The target is a NIPSNAP domain-containing protein from Alphaproteobacteria.

Target sequence: MNLYHCQIDLQHEAKALAFASAVEQWMEYLKSRGAITGWRLLRRKLNLANDTCKDFLLEIEFENMTQLDQAFRILGEHDEEVARLYANVNVLIARSDFGLYRPFPDPERAERMALI

Starting minibinder sequence: HESLEELLERFDRVMYELAALFFFGGPEALAELGVSGSPEDRLEVFRKLYKKLEAIRKELRAMLAAQQ

In silico complex, binder last:
């Protein structure tokens, strides 16, 4: 499992429900193309976070690096639907911090660590 | 003494980091790289750049396969 963990703040004019709808359409398109295995969008609850946390958390699951490469290749296509879906989300974003994560320890490495 | 395999891994990492900025990054992160404009303008930059990087990566993989 590979997980993109994206913390997002919206443009001050952006409506949260419009963002959620745009994200759903983009993520469901990518899923229908086989480019992701799952996703979820979370909103920060109250002010139960420190100052570095953003308002939204988008998590996108990839089975492997080949699937991630497919997602990037789709973004690179000359396709009007891709451009529209991408732009509908991105026009609403002010700031985004993201990282790629994997399970730790790895299922494979868990067995090796048990032998140490 | 970096091997061709190690170079390809570093190239892949840079390529993925760059693609992730366009895919997941906001306008602020892209502006720091000198990429600005509408989402469509930014996507156009990505498409041209990614195509070139894909071609280089394909060549590097072919070179590695020829060594093995």
């Amino acid at each position: 499992m590979n997980l993109y963990h994206c913390q997002i703040d919206l443009q001050h004019e952006a409506k949260a429900l419009a963002f959620a709808s745009a994200v759903e359409q983009w993520m469901e398109y990518l899923k229908s193309r086989g480019a992701i295995t799952g996703w979820r969008l979370l909103r920060r609850k109250l002010n139960l976070a420190n100052d570095t946390c953003k308002d939204f958390l988008l998590e996108i699951e990839f089975e492997n690096m080949t699937q991630l490469d497919q997602a990037f290749r789709i973004l690179g296509e000359h396709d009007e639907e891709v451009a529209r879906l991408y732009a509908n989300v991105n026009v609403l974003i002010a700031r985004s911090d993201f990282g790629l994560y994997r399970p730790f320890p790895d299922p494979e490495r868990a067995e090796r660590m048990a032998l140490i | 003494h970096e091997s061709l395999e190690e170079l390809l891994e570093r190239f892949d990492r840079v390529m993925y980091e760059l693609a992730a900025l366009f895919f997941f990054g906001g306008p602020e992160a892209l502006a720091e790289l000198g990429v600005s404009g509408s989402p469509e303008d930014r996507l156009e930059v990505f498409r041209k750049l990614y195509k070139k990087l894909e071609a280089i990566r394909k060549e590097l993989r072919a070179m590695l396969a020829a060594q093995q």

All structures and effects described here come from computational prediction and assessment of the interface, not from measurement.

We begin with the binder replacement Arg47Lys, in helix 3, where the arginine lies against target Gly76 and Glu77 and hydrogen-bonds to the Glu77 backbone. The mutant is predicted to destabilize the complex greatly, and no reliable binding arrangement emerges. Lysine keeps the charge, so arginine's reach or guanidinium group probably matters.

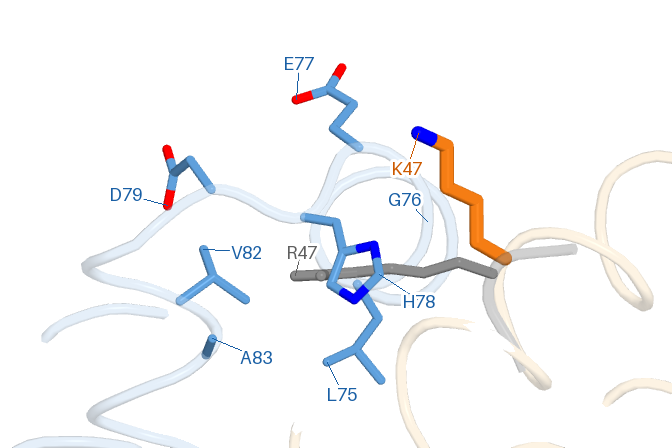
Arg47Lys near target Gly76, Glu77 and His78, with the old side chain in gray, the new one in orange and target residues in blue. Only one of the repeated predictions is pictured each time, with dashes for its possible hydrogen bonds; the text goes by what most predictions agree on, which may be fewer bonds.

Phe24Tyr + Phe46Asn changes a loop residue nestled among target Tyr4, Cys6, Ile60, Phe62, Phe72 and Phe98, and a helix 3 residue touching target Leu75 and Gly76. Strong destabilization is predicted. The binder cannot be placed with confidence, perhaps because both replacements bring polar groups to largely nonpolar surfaces.

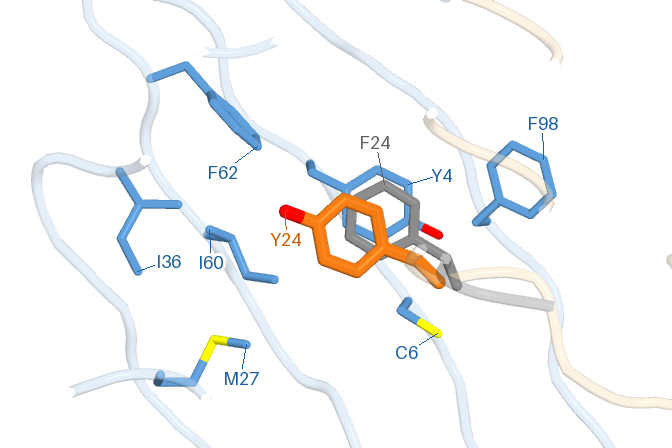
Phe24Tyr among target Tyr4, Cys6, Ile60, Phe62 and Phe98.

Met15Tyr + Phe24Trp alters the same loop phenylalanine along with a helix 1 methionine that has no steady target contact. This pair is predicted to stabilize the complex, and the mutant becomes the parent sequence, on which further replacements are made.

The binder shifts, and Trp24 occupies a different pocket, formed by target Ile8, Trp26, Leu58, Tyr86, Val89, Asn90 and Ile93. Binder Tyr15 meets target Leu68, Phe72 and Leu115. Elsewhere in helix 1, Asp12 forms a salt bridge with target Arg112, Leu18 reaches target Phe72, and Tyr16 leaves target Met65, Asp69 and Phe72 for Phe98. The larger rings plausibly bury more nonpolar surface, though neither can be credited alone.

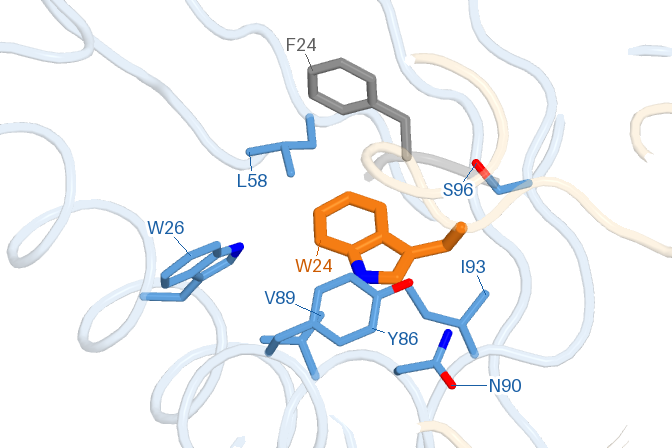
Phe24Trp with target Trp26, Leu58, Tyr86, Val89, Asn90 and Ile93.

Tyr50Phe removes a hydroxyl from helix 3, where the tyrosine hydrogen-bonds to target Asp69 and rests on target Phe72 and Arg73. The prediction is a more stable complex, so Phe50 joins the parent sequence. The ring keeps both packing partners, and binder Glu54 gains a salt bridge to target Arg73. The lost hydrogen bond may not have repaid the cost of stripping water from its partners.

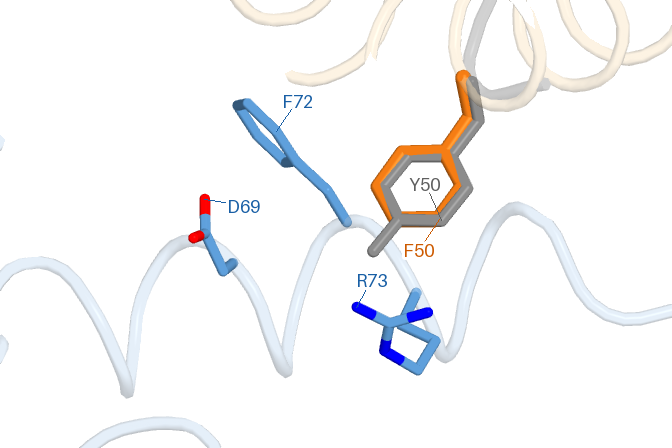
Tyr50Phe beside target Asp69, Phe72 and Arg73.

In Ala20Arg + Arg42Gln, the helix 1 alanine touches target Phe98, while the helix 3 arginine only grazes target Tyr86 and Asn90. The mutant is predicted to destabilize the complex severely. Both new residues keep those contacts, but the binder moves: its Tyr16 swings from target Phe98 to Met65, Leu68 and Asp69, and its Leu18 loses target Phe72. The local contacts do not explain this movement.

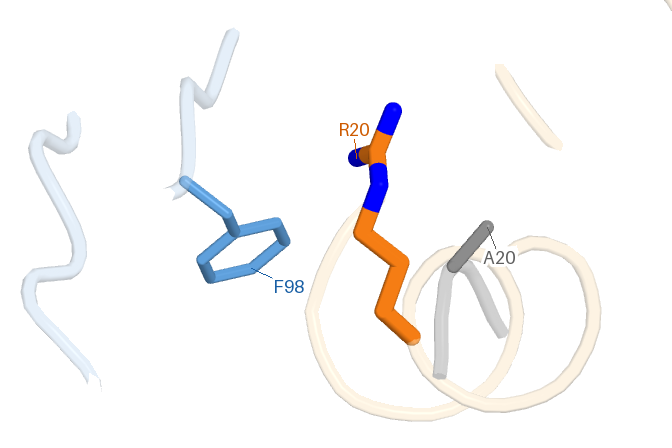
Ala20Arg next to target Phe98.

Trp24Pro + Arg42Gln combines the same change at the lightly touching arginine with replacement of the loop tryptophan, which fills the pocket around target Trp26 and Val89. A large loss of stability is predicted. Binder Pro24 retains only target Tyr86 and Asn90 from that pocket. New hydrogen bonds, including those from its backbone to target Ser96 and from binder Gln42 to target Asn90, apparently cannot compensate.

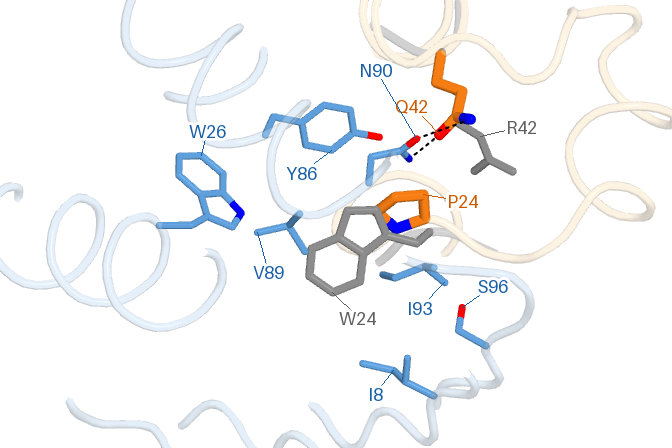
Trp24Pro + Arg42Gln with target Trp26, Tyr86, Asn90 and Ser96.

Glu28Asp + Arg42Leu shortens a helix 2 glutamate with no steady partner and makes the position beside target Tyr86 and Asn90 nonpolar. This is predicted to destabilize the complex. Binder Asp28 just brushes target Ala94, and Leu42 stays as peripheral as the arginine. The binder shifts, however, and its Tyr15 and Leu18 leave target Phe72, suggesting an indirect effect on helix 1.

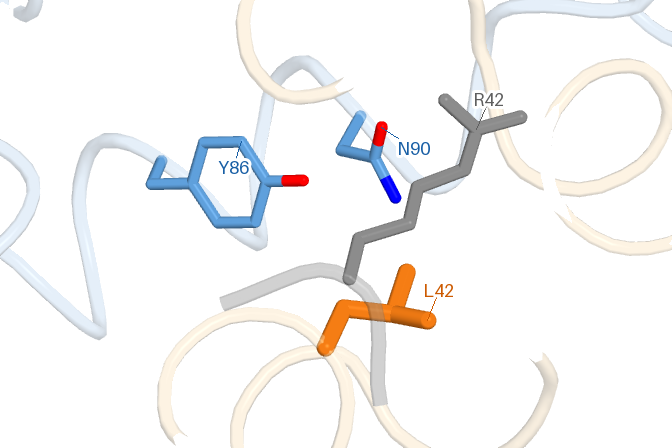
Arg42Leu beside target Tyr86 and Asn90.

Consider Phe22Tyr + Ser38Tyr. The helix 1 phenylalanine sits among target Trp26, Ala71, Phe72 and Leu75, and the loop serine skims target Asn90. The complex is predicted to be far less stable, with no dependable placement of the binder. A hydroxyl may be unwelcome in that nonpolar pocket, although the bulkier loop residue could also be responsible.

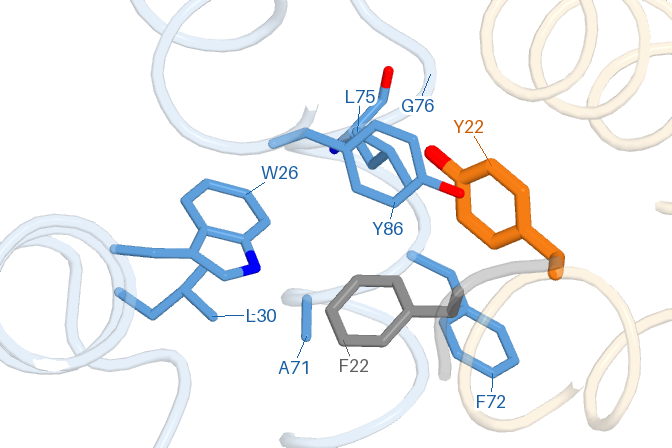
Phe22Tyr, overlaid on the parent sequence's pose, with target Trp26, Ala71, Phe72 and Leu75.

Ala19Ser + Leu21Lys falls within helix 1, where the alanine lightly contacts target Tyr4, Phe72 and Phe98 and the leucine backbone hydrogen-bonds to target Tyr86. Together they are predicted to destabilize the complex sharply. In the shifted binder, Ser19 meets target Phe72 and Lys21 meets target Phe98, while binder Tyr15 and Leu18 lose their hold on Phe72. Polar side chains may suit this stretch poorly.

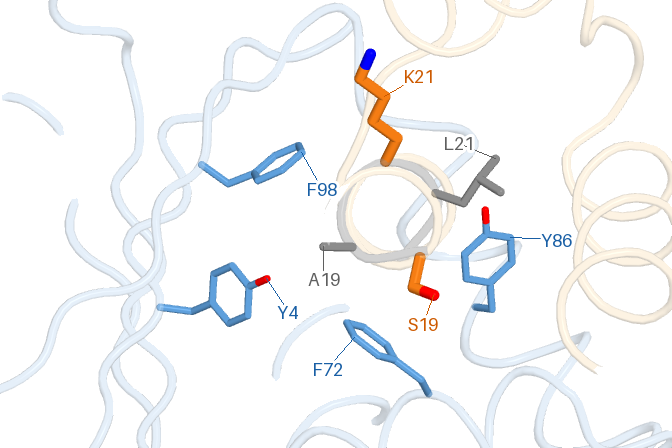
Ala19Ser + Leu21Lys with target Tyr4, Phe72, Tyr86 and Phe98.

On helix 3, Phe46Trp + Arg57Tyr enlarges a ring lying on target Phe72, Leu75 and Gly76 and replaces an arginine salt-bridged to target Asp69. Predicted stability falls steeply, and the binding arrangement is uncertain. Tyrosine cannot supply the charge pair, and tryptophan may be too large, but these effects cannot be separated.

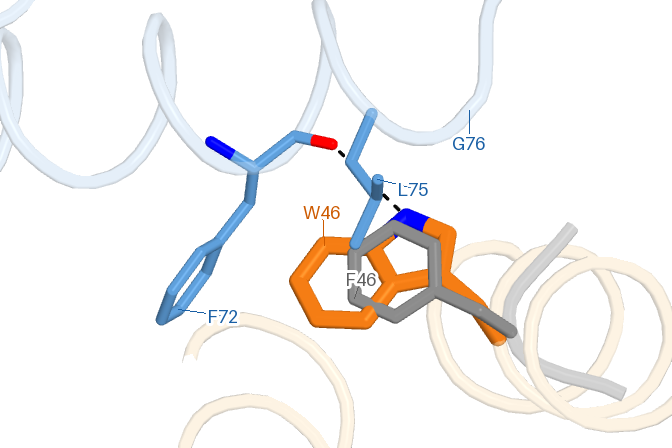
Phe46Trp against target Phe72, Leu75 and Gly76.

Next comes Phe23Met + Leu43Phe. In the parent sequence, Phe23 of helix 1 fills the pocket that binder Phe24 originally held, lined by target Tyr4, Cys6, Ile60, Phe62 and Phe98, and its backbone hydrogen-bonds to target Ser96. Leu43 of helix 3 touches target Leu75 and Ala83. The mutant is predicted to destabilize the complex greatly. With no trustworthy arrangement to inspect, loss of the ring at 23 and crowding at 43 both remain possible causes.

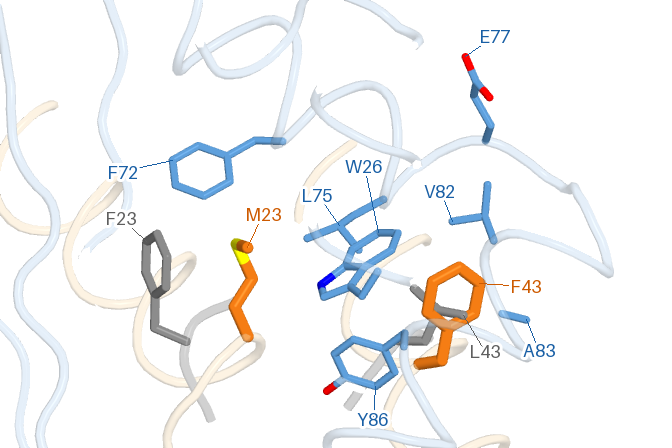
Phe23Met + Leu43Phe with target Trp26, Phe72, Leu75, Ala83 and Tyr86.

Phe22Tyr + Trp24Phe changes two binder rings that both touch target Trp26, the first near Leu75 and the second near Val89. A much less stable complex is predicted. The binder shifts, its Phe24 returns to the pocket at target Tyr4, Cys6 and Ile60, and its Tyr22 trades packing for a backbone hydrogen bond to target Tyr86. This resembles the starting arrangement, suggesting that tryptophan helps determine which ring enters which pocket.

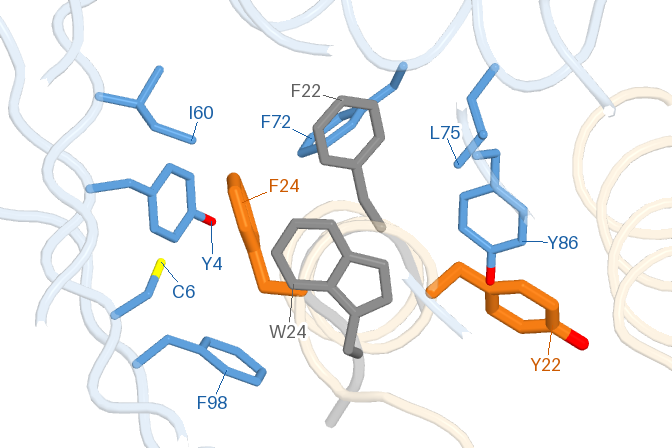
Phe22Tyr + Trp24Phe with target Tyr4, Cys6, Ile60, Tyr86 and Phe98.

Arg42Gln now appears alone, at the helix 3 position that scarcely reaches target Tyr86 and Asn90. It is predicted to destabilize the complex strongly. Gln42 hydrogen-bonds to target Asn90, yet the binder shifts, pulling its Tyr15 and Leu18 off target Phe72 and its Tyr16 off target Phe98. The arginine's slight contacts do not explain its importance; it may support the binder's own shape. This replacement could by itself account for the earlier result with Ala20Arg.

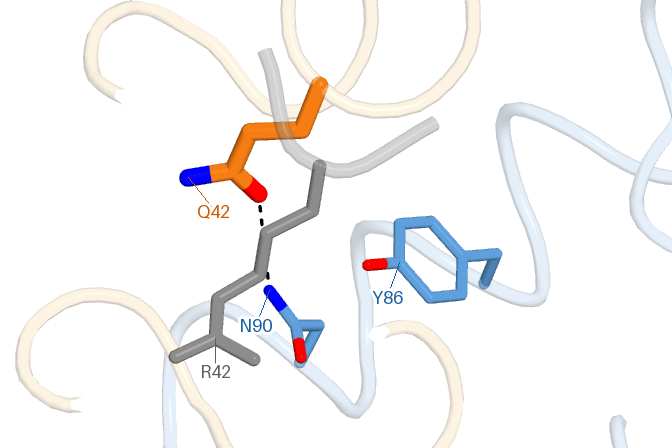
Arg42Gln near target Tyr86 and Asn90.

Phe23Val + Pro39Ala replaces the ring in the pocket at target Tyr4 and Ile60, plus a helix 3 proline resting on target Ala87, Asn90 and Val91. The predicted destabilization is large. The binder moves, with Val23 now against target Trp26 and Phe72 and Ala39 keeping only target Ala87. The smaller side chains probably cannot cover the original surfaces.

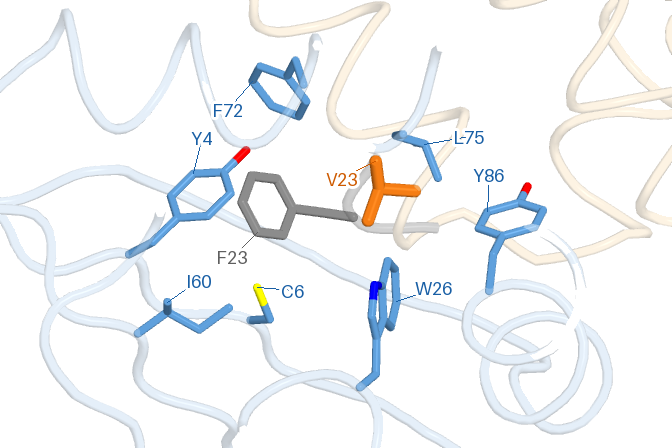
Phe23Val with target Tyr4, Cys6, Trp26, Ile60 and Phe72.

Trp24Pro, taken singly, replaces the loop indole that extends to target Ile8, Leu58 and Ile93. The complex is predicted to lose much of its stability. Proline touches target Trp26, Tyr86, Val89 and Asn90 but misses the rest of the pocket. Binder Phe22 also loses target Trp26 and Leu75, and binder Phe23 loses target Ile60, so the small, rigid residue seems to unsettle its neighbors too.

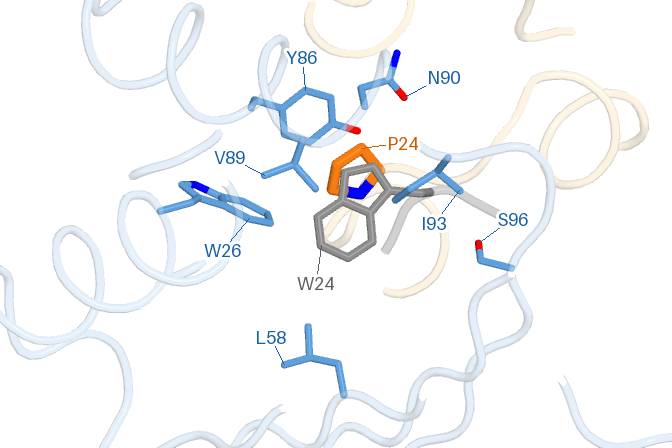
Trp24Pro among target Trp26, Leu58, Tyr86, Val89, Asn90 and Ile93.

Leu21Ile + Gly37His involves the helix 1 leucine whose backbone bonds to target Tyr86 and a loop glycine in faint contact with target Asn90. These replacements are predicted to stabilize the complex, and both enter the parent sequence. Ile21 preserves the bond to Tyr86, and His37 adds a backbone hydrogen bond to Asn90, although binder Arg47 loses its bond to target Glu77. The new loop contact may explain the gain, but neither replacement is tested alone.

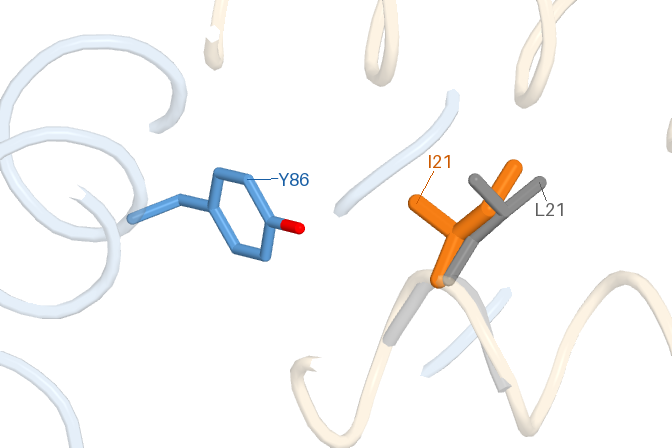
Leu21Ile beside target Tyr86.

Arg42Met + Arg57His exchanges two helix 3 arginines. The first grazes target Tyr86 and Asn90. The second, though near the like charge of target Arg73, pairs with target Asp69, hydrogen-bonds to the target's Leu115 backbone and leans on its Ile116. Severe destabilization is predicted, with no reliable bound arrangement. Histidine, shorter and mostly neutral, is unlikely to maintain those links, and losing Arg42 may add to the cost.

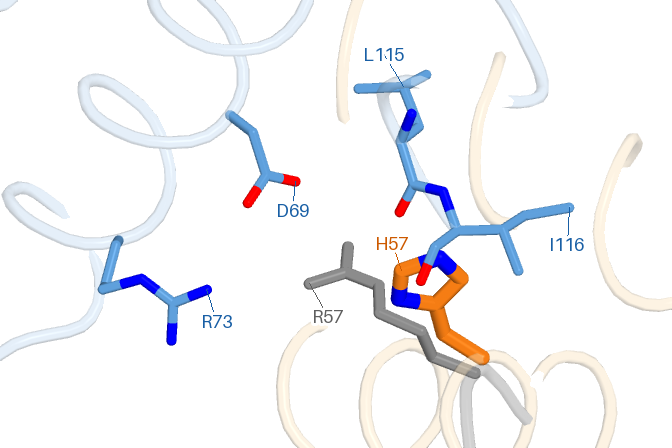
Arg57His, superimposed on the parent sequence's pose, with target Asp69, Arg73, Leu115 and Ile116.

In Ala29Asn + Leu43Phe, the helix 2 alanine contacts target Phe98, and the helix 3 leucine contacts target Leu75, Ala83 and Tyr86. The mutant is predicted to destabilize the complex greatly. These contacts persist and Phe43 adds target His78, but binder Tyr15 loses a hydrogen bond to target Asp69 and binder Pro39 loses target Asn90. Extra bulk at either position may disturb the fit elsewhere.

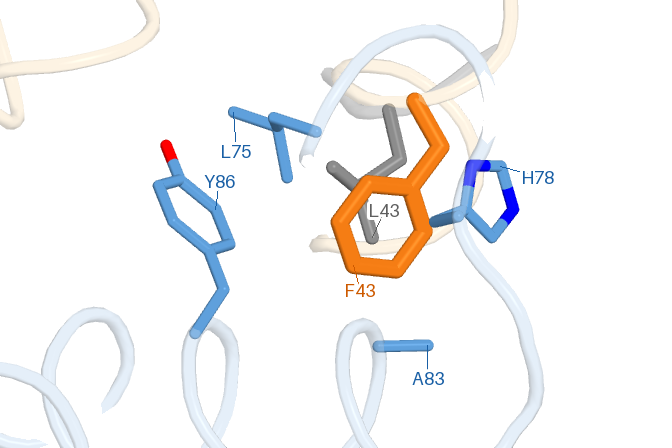
Leu43Phe with target Leu75, His78, Ala83 and Tyr86.

Leu8Gln + Pro39Ile changes a helix 1 leucine at the fringe of target Arg112 and Ile116, and the proline lying on target Tyr86, Ala87, Asn90 and Val91. A less stable complex is predicted. Gln8 has no steady target partner, Ile39 misses target Val91, and binder Ala29 and Leu43 lose target Phe98 and Tyr86, respectively. Although other contacts form, proline's compact ring may seat helix 3 better.

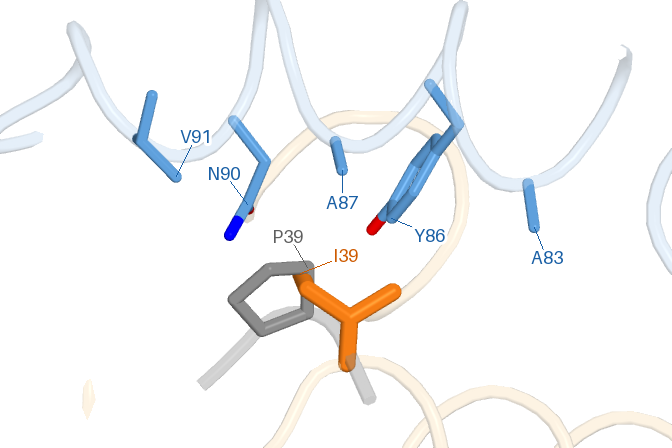
Pro39Ile near target Tyr86, Ala87, Asn90 and Val91.

The best design carries Met15Tyr + Leu21Ile + Phe24Trp + Gly37His + Tyr50Phe. It is predicted to form a far more stable complex than the starting binder, with a confidently modelled interface.

Final sequence: HESLEELLERFDRVYYELAAIFFWGGPEALAELGVSHSPEDRLEVFRKLFKKLEAIRKELRAMLAAQQ

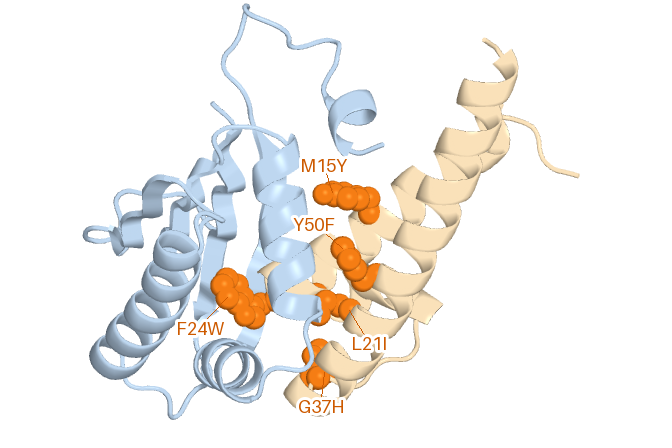
The whole final complex, with the target in pale blue, the binder in pale orange and side chains that differ from the start as orange spheres.

Against this target, the predictions favor a run of aromatic binder residues in adjacent pockets: Phe22 at target Trp26 and Leu75, Phe23 at target Tyr4, Ile60 and Phe62, and Trp24 at target Ile8, Leu58 and Ile93. Binder Tyr15, Leu18, Phe46 and Phe50 surround target Phe72, with phenylalanine preferred to tyrosine at 50, while binder Pro39 and Leu43 fit beside target Tyr86. Around this core, the favored design has backbone hydrogen bonds from positions 21, 23 and 37, and salt bridges from binder Asp12, Glu54 and Arg57 to target Arg112, Arg73 and Asp69, respectively.

The predictions also favor keeping arginine at binder positions 42 and 47 and avoiding proline at 24. Less certainly, because the evidence comes from paired replacements, they discourage nonaromatic residues at 23, added polarity at 19, 21, 22 or 46, extra bulk at 43 or 46, and loss of the positive charge at 57.